Substitutions in an antibody Fv directed at a Klebsiella pneumoniae response regulator

The starting design is an antibody Fv whose heavy chain (HC) lies against a largely hydrophobic helical face of a Klebsiella pneumoniae response regulator, while its light chain (LC) meets the neighbouring, more polar loops. All structures and binding effects are model predictions, and experiments might show otherwise.

Target sequence: MNSSNHNMSAVIIDDHPFARLALKTVLENQNIVVTGEAADDFHAIQLVDRLQPDIVIVDVMQIGSSGIDVVTKLRQNHYAGSIVMVSGKNQIFYRKCSVDAGANAFISKKESMDNFVAAI

Starting design: VH: QVQLQQSGPRLVRPSQTLSLTCAISGDSIKTFFHSNNWIRQSPSRGLEWLGYTSFVSRWYNDYAVSVKSRITVNPDTSRNQFTLQLNSVTPEDTALYYCARGDYFVNFAYWGQGTLVTVSS VL: QSALTQPASVSGSPGQSITISCTGTSSDVGRYNGFSWYQQHPDKAPKVLLYYTDSRPSGVSSRFSGSKSGNTASLTISGLQAEDQADYHCSSYTHSTPAVFGGGTKLTVL

Backbone model:
């Protein structure tokens, strides 16, 4: 829920520390506040439930599950916000599966920063 | 095709600064989600990641704890190059030094040719 | 001491399959799905074989495959060939460290 005086909030789910830093930087340049970060799906689900961010950024590559499983679990847990997937794999199958699982957007590593910003 | 070409001295005296340069052709040093890394190899320690520089709106750096007090990695956008400076070297810094580019940070897909640096009197 | 443990050497005969292991030595190293494997021939730079545990870059033979169980990643080489004789390095990362490497494994093809 946005108020007129608050920036949108985001949680980043990515197991690589520099990937999280890069994503955080891009979001903050768009005046989006990163309120949390998680490196695995178990901690991610708990964090999103607690923080209720406006946006969740999910890397497809998660320990013990794909990022698609994270999306499914978030939607099963009734998260209503925006989910944006980021992938080092640019396969059409992952894109379609991500959207079918409930993601609002899918971005590959081959897309520009402008395309990433547009998807948010 | 992306290529990395290394240059720099092969002999450095103890207590001095080791400086190496990595030139990138076929891609921009600033490409989104890419990291520009230095990695060294020695018989006693194998491959050892030292640090990176990467551009995401601005330049970011991070360094291995083992060298963090002595290392700097600097980009040179105008020449599409990045450098390693390792201060106060000792003979334990003798190694084969590589530059490498990672796409999405987990895939060191491009490597320089390597530079064997000897630290001795 | 490497944070990732690999056997020092492995051997196999042409046509066989071999497996090289890579095990994280703490609760953080190797916990995640980001294992990579590199092949290194003598006097050459490493070449990436696999990233994200089982993803194979374009141009890498399908004889190379990867898997992970817990903190242990495995590289499997099927249909072993003489040119597979090389050093093999695994890598991963921690929550805060962007890259760590294993100690390397020398593969001998008999």
């Amino acid at each position: 829920m946005n108020s007129s005086n608050h920036n949108m909030s985001a949680v980043i789910i990515d197991d690589h520390p520099f990937a999280r830093l890069a994503l955080k930087t891009v979001l903050e340049n768009q005046n989006i506040v990163v309120t949390g970060e998680a490196a695995d799906d178990f901690h991610a689900i708990q964090l999103v439930d607690r923080l209720q961010p406006d946006i969740v950024i999910v890397d497809v590559m998660q320990i013990g599950s794909s990022g698609i499983d994270v999306v499914t679990k978030l939607r099963q847990n009734h998260y209503a916000g925006s989910i944006v997937m980021v992938s080092g794999k640019n396969q059409i199958f992952y894109r379609k599966c991500s959207v079918d699982a409930g993601a609002n957007a899918f971005i590959s590593k081959k897309e520009s920063m402008d395309n990433f910003v547009a998807a948010i | 095709q992306v290529q990395l070409q290394q240059s720099g001295p092969r002999l450095v005296r103890p207590s001095q600064t080791l400086s190496l340069t990595c030139a990138i052709s076929g891609d921009s040093i600033k490409t989104f989600f890419h990291s520009n890394n230095w990695i060294r190899q020695s018989p006693s320690r194998g491959l050892e990641w030292l640090g990176y520089t990467s551009f995401v709106s601005r330049w970011y750096n991070d360094y291995a704890v083992s060298v963090k007090s002595r290392i700097t990695v600097n980009p040179d956008t105008s020449r599409n190059q990045f450098t390693l400076q390792l201060n106060s070297v000792t003979p334990e810094d003798t190694a084969l030094y590589y530059c490498a580019r990672g796409d999405y940070f987990v895939n060191f897909a491009y490597w320089g040719q390597g530079t064997l640096v000897t630290v001795s009197s | 001491q490497s944070a990732l443990t690999q056997p020092a050497s492995v051997s196999g005969s042409p046509g066989q399959s071999i497996t090289i292991s890579c095990t994280g030595t703490s609760s953080d190293v190797g916990r995640y799905n980001g294992f990579s494997w590199y092949q290194q021939h003598p006097d050459k730079a490493p070449k990436v074989l696999l990233y994200y545990t089982d993803s194979r870059p374009s141009g890498v033979s399908s004889r190379f495959s990867g898997s992970k169980s817990g903190n242990t990643a495995s590289l499997t080489i099927s249909g072993l060939q003489a040119e597979d004789q090389a050093d093999y390095h695994c890598s991963s990362y921690t929550h805060s460290t962007p890259a760590v490497f294993g100690g390397g494994t020398k593969l001998t093809v008999l």

Numbering is sequential along each chain, and residues without an HC or LC label are the target's. HC Phe32 and HC Phe33 together cover Ala22, Leu23, Val26 and Met113, while HC Tyr52, HC Ser54, HC Val56 and HC Phe105 surround Phe18. LC Tyr93 hydrogen-bonds to Asp15 and rests against His16, and LC Asp54 forms a salt bridge with Lys89.

The first trial, HC Phe33Leu/LC Tyr93Arg, is predicted to bind far more loosely than the start, which remains the working design. The original rings meet Ala22, Leu23 and Lys109 on one side and Asp15 and His16 on the other. The variant cannot be placed reliably, so nothing shows that arginine pairs with Asp15.

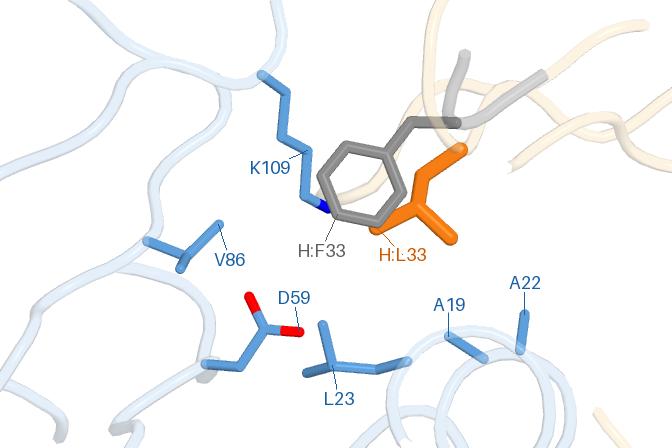
HC Phe33Leu near Ala22, Leu23 and Lys109, with the old side chain gray, the new one orange and target residues blue. These views use one predicted model apiece and draw its polar contacts as dashes; only those that persist from model to model count as bonds in the text.

With HC Ser57Tyr/LC Ser55Glu, computed binding comes out stronger, and both substitutions enter the working design. Tyrosine keeps serine's hydrogen bond to Asn29 and extends over Thr25, Val26 and Met113. The glutamate gives up a hydrogen bond to Lys89 and only grazes it, so the added ring seems the likelier contributor.

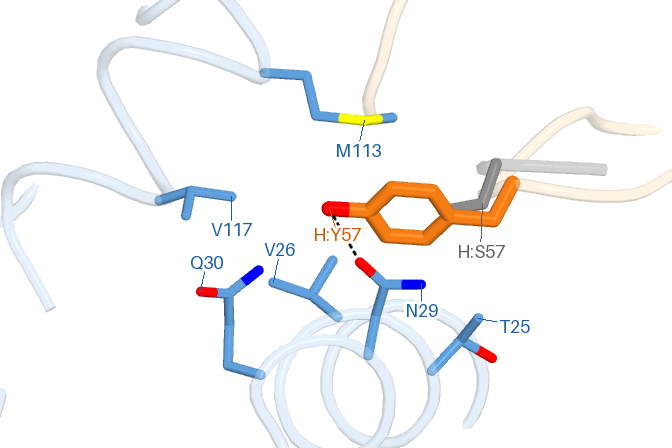
HC Ser57Tyr among Thr25, Val26, Asn29 and Met113.

Predicted binding after HC Phe105Val/LC Thr97Phe is worse than that of the working design. HC Phe105 now spans His16, Phe18, Ala19 and Ala22, whereas valine sits by Gly88 and Lys110, probably covering the helix less well. LC position 97 only brushes Pro17 with either side chain.

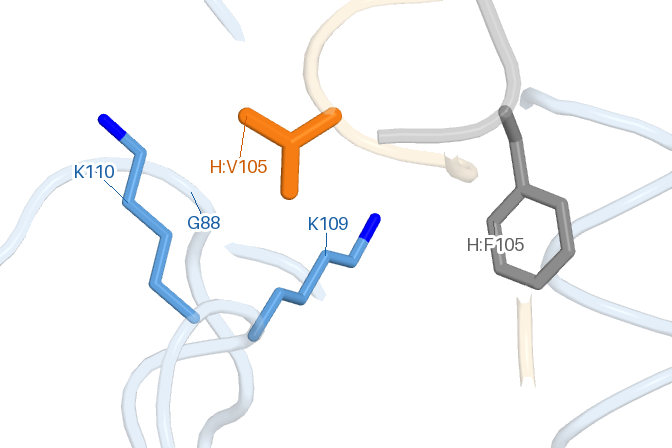
HC Phe105Val by Gly88, Lys109 and Lys110, with the old binder laid onto the new pose.

When LC Tyr52Lys/Pro98His is present, the hold on the target is expected to loosen. Lysine gains a salt bridge with Asp15 and keeps Met61 but leaves Gly88 and Lys89, while histidine loses proline's backbone hydrogen bond to His16. The binder shifts, and the new charge pairing apparently fails to compensate.

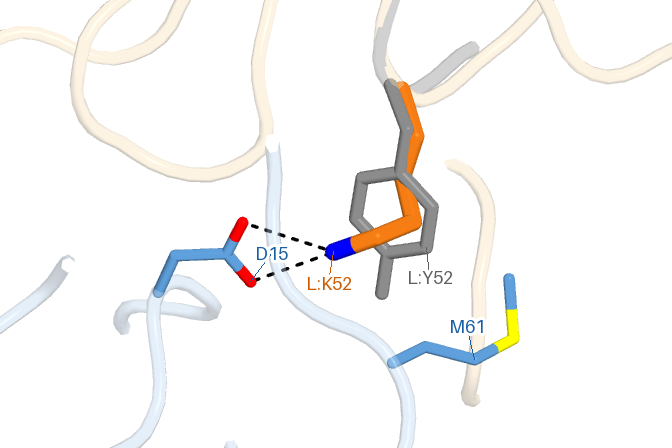
LC Tyr52Lys by Asp15 and Met61, with the old binder laid onto the new pose.

HC Ser35Leu/LC Tyr93Gln is predicted to bind much more loosely. HC Ser35 has no stable contact to lose, whereas LC Tyr93 offers the Asp15 loop both a ring and a hydrogen bond. Glutamine may not reproduce that combination, but no dependable placement emerges to confirm this.

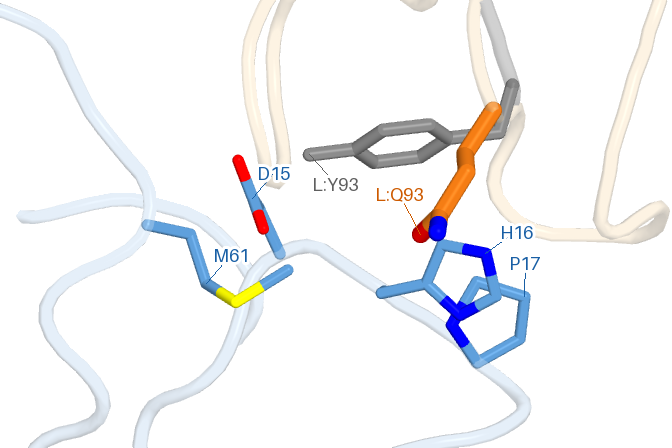
LC Tyr93Gln near Asp15 and His16, with the variant laid onto the earlier pose.

With LC Tyr93Ile/Pro98Asn, modelled binding comes out far weaker. The original residues hydrogen-bond to Asp15 and, through the backbone, His16. Isoleucine lacks a hydroxyl and asparagine lacks proline's rigidity, either of which might matter, although the variant's position is unresolved.

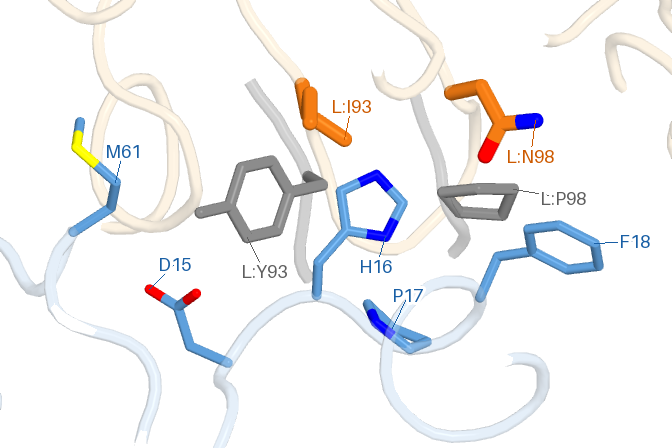
LC Tyr93Ile/Pro98Asn near Asp15, His16 and Pro17.

Computed binding after LC Tyr93Thr/Ser96Lys is far worse, with no credible arrangement of the complex. LC Ser96 merely skims Pro17, so suspicion falls on the lost tyrosine: threonine retains a hydroxyl but is probably too short to present it to Asp15.

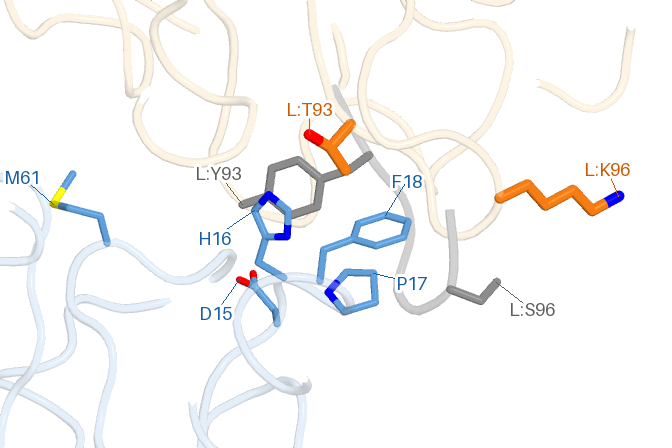
LC Tyr93Thr/Ser96Lys near Asp15, His16 and Pro17.

Given HC Ser35Asp/LC Ser96Met, the binder's hold is predicted to loosen greatly. Neither serine makes substantial contact and the variant has no reliable placement, so the contacts do not explain the result. Burying a charge near Phe18 is one possible cost.

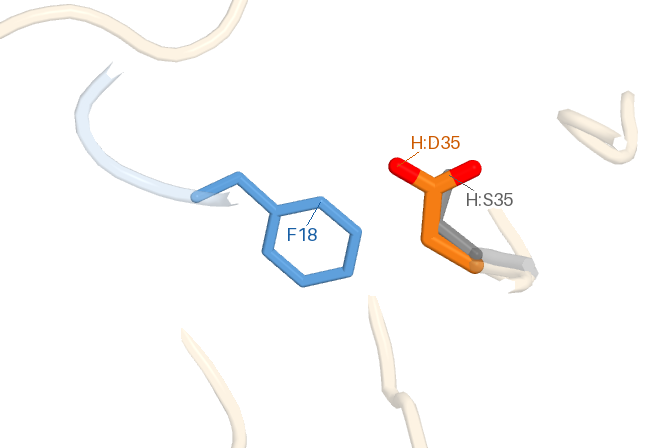
HC Ser35Asp near Phe18, with the variant laid onto the earlier pose.

HC Ser54Asn/LC Asn33Tyr is modelled as far looser than the working design. HC Ser54 lies against Phe18, and LC Asn33 sits at the fringe of Asp15 and the Met61 loop. Both replacements are larger and may crowd these sites, though their contacts remain undetermined.

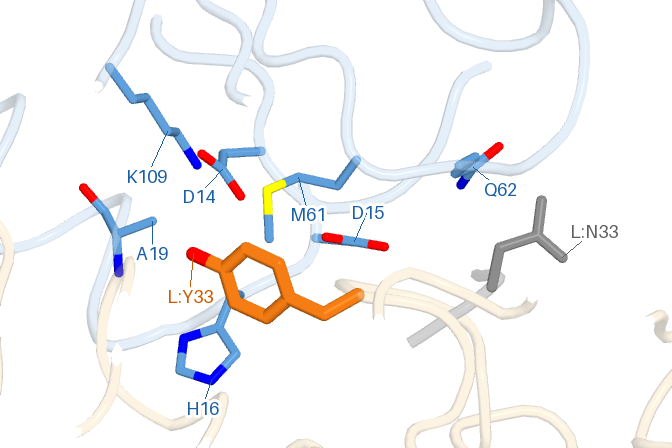
LC Asn33Tyr near Asp15, Met61 and Gln62, with the variant laid onto the earlier pose.

With HC Ser35Gln/LC Tyr51Gly, predicted binding comes out stronger, and the pair is carried forward. Glutamine, longer than serine and uncharged, reaches Phe18, while glycine removes a framework ring that scarcely meets Gly88. HC Asn107 gains a hydrogen bond to His16 and LC Glu55 a salt bridge with Lys89, although HC Phe105 leaves Phe18 and Ala19. The benefit may lie in this rearrangement and cannot be assigned to either substitution.

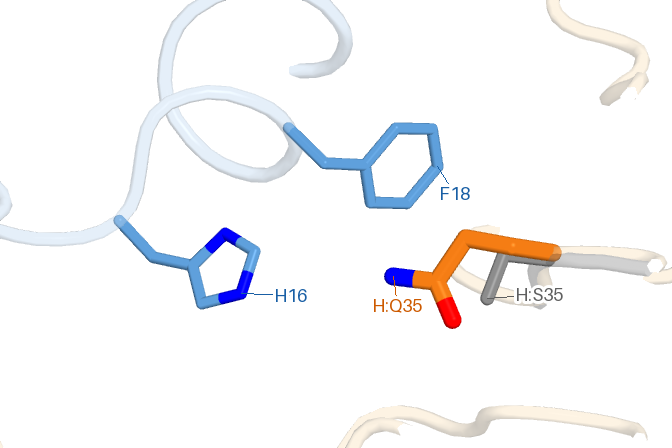
HC Ser35Gln beside His16 and Phe18.

Modelled binding after HC Tyr60His is better, and histidine joins the working design. The smaller ring still rests on Leu21 and Thr25 but loses the hydrogen bond to Thr25. The gain may therefore be indirect, since LC Arg31 now forms a salt bridge with Asp40 and LC Tyr32 meets Asp15.

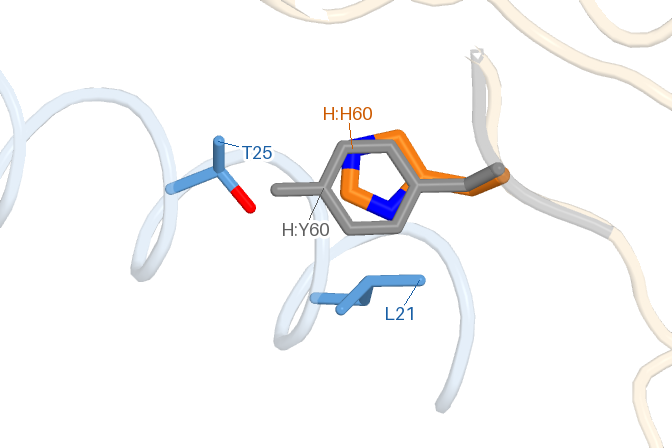
HC Tyr60His beside Leu21 and Thr25.

When HC Phe33Ile/LC Ser96Asn is present, the hold is expected to slacken. Phenylalanine spans Ala19, Ala22, Leu23, Lys109 and Phe116, whereas isoleucine meets Phe18, Ala22 and Met113, and HC Tyr57 loses its hydrogen bond to Asn29. LC position 96 stays marginal, suggesting that the branched side chain fills the ring's place poorly.

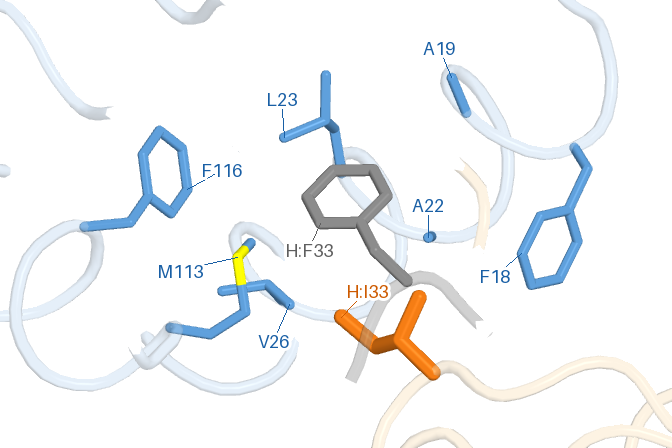
HC Phe33Ile among Phe18, Ala22, Leu23, Met113 and Phe116.

LC Glu55Trp/Thr94Ile is predicted to bind more loosely. Tryptophan forfeits the salt bridge with Lys89 and finds no lasting contact, while LC position 94 remains peripheral to Pro17. The lost charge pair is the more plausible cause.

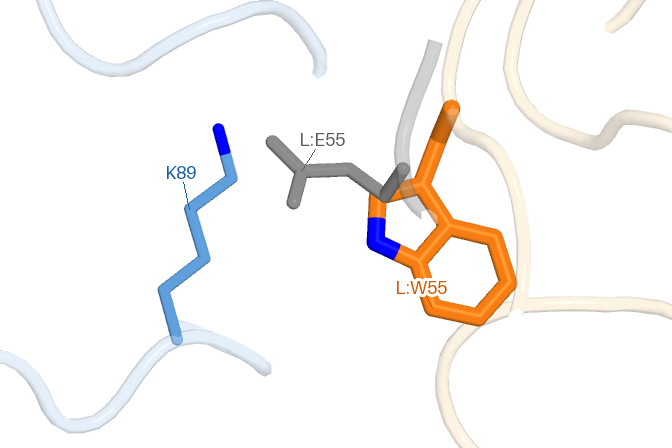
LC Glu55Trp near Lys89.

With HC Tyr104Trp, computed binding comes out weaker. Tyrosine lies along Gly88, Lys109 and Lys110, whereas tryptophan keeps Lys109 but turns toward Ala19, Ala22 and Leu23. The bulkier ring seems to compete with its neighbours, as HC Phe33 loses Ala19 and HC Phe32 loses Val26 and Phe116.

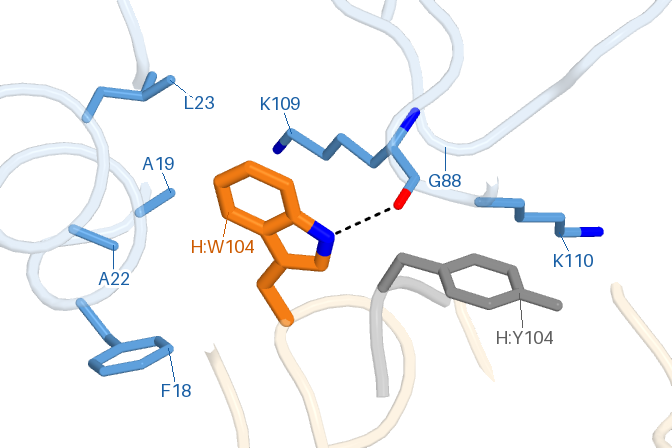
HC Tyr104Trp among Ala19, Ala22, Leu23, Gly88 and Lys109.

Predicted binding after LC Asn33Ser is worse. Asparagine by now rests against Ile63, while the shorter serine only grazes Asp15, Met61 and Gln62. HC Phe32 also loses Val26 and Phe116, so this position may influence how the whole Fv sits.

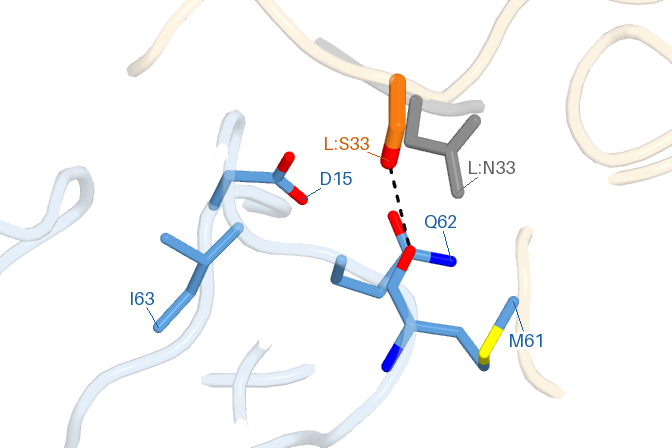
LC Asn33Ser near Asp15, Met61, Gln62 and Ile63.

Given HC Phe32Ser/LC Pro98Ser, the modelled hold loosens sharply. The HC serine retains none of the ring's contact with Val26, Met113 and Phe116, and the LC serine hardly reaches Pro17, on which proline rests. HC Phe33 also leaves Ala19, Leu23 and Lys109, consistent with a broad loss of hydrophobic burial.

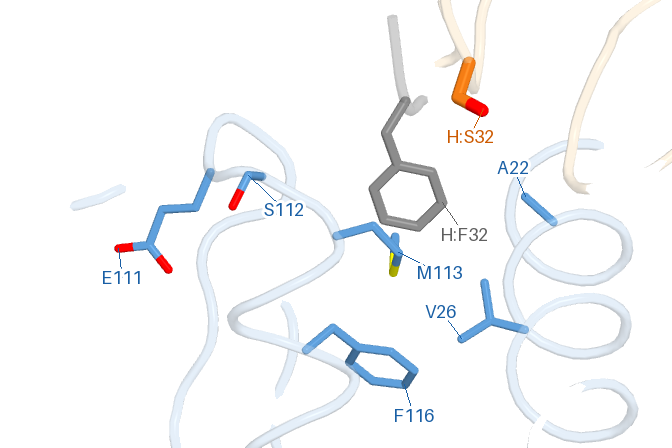
HC Phe32Ser near Val26, Met113 and Phe116.

HC Phe33Val/Phe55Ala is predicted to bind far more loosely. Valine meets Phe18 and Ala22, missing the ring's reach to Leu23, Lys109 and Phe116. HC position 55 has no persistent target contact in either form, but its ring might support the loop, since HC Tyr57 loses Met113 and HC His60 loses Thr25.

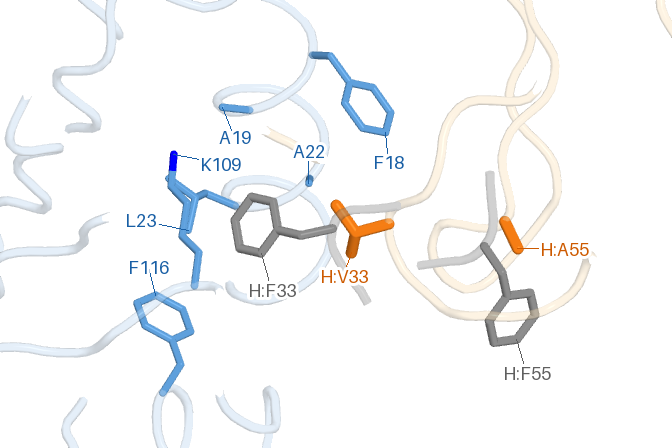
HC Phe33Val/Phe55Ala with Phe18, Ala22, Leu23 and Phe116.

The best design overall carries HC Ser35Gln/Ser57Tyr/Tyr60His and LC Tyr51Gly/Ser55Glu. It is predicted to bind far better than the start, and its interface is modelled with confidence.

Final design: VH: QVQLQQSGPRLVRPSQTLSLTCAISGDSIKTFFHQNNWIRQSPSRGLEWLGYTSFVYRWHNDYAVSVKSRITVNPDTSRNQFTLQLNSVTPEDTALYYCARGDYFVNFAYWGQGTLVTVSS VL: QSALTQPASVSGSPGQSITISCTGTSSDVGRYNGFSWYQQHPDKAPKVLLGYTDERPSGVSSRFSGSKSGNTASLTISGLQAEDQADYHCSSYTHSTPAVFGGGTKLTVL

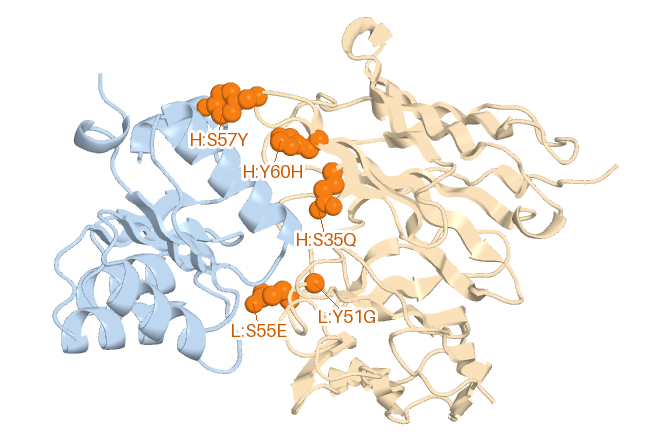
The final complex, with the target pale blue, the binder pale orange and side chains that differ from the start as orange spheres.

On the helical face, the predictions favor aromatic cover: HC Phe32 and HC Phe33 over Leu23, Val26, Met113 and Phe116, and HC Tyr57 with its hydrogen bond to Asn29. Around the loops they favor matched polar partners, namely LC Tyr93 for Asp15, HC Asn107 for His16, LC Glu55 for Lys89 and LC Arg31 for Asp40. The favored design also has neutral HC Gln35 beside Phe18, introduced together with LC Gly51, and retains LC Pro98 against Pro17.

Most of these preferences rest on modelled contacts and paired substitutions. Single substitutions directly favor histidine over tyrosine at HC 60, tyrosine over tryptophan at HC 104, and asparagine over serine at LC 33. The predictions argue against removing the rings at HC 32, HC 33, HC 105 or LC 93, trading a salt bridge for bulk, or enlarging a side chain toward surface that a neighbour already covers.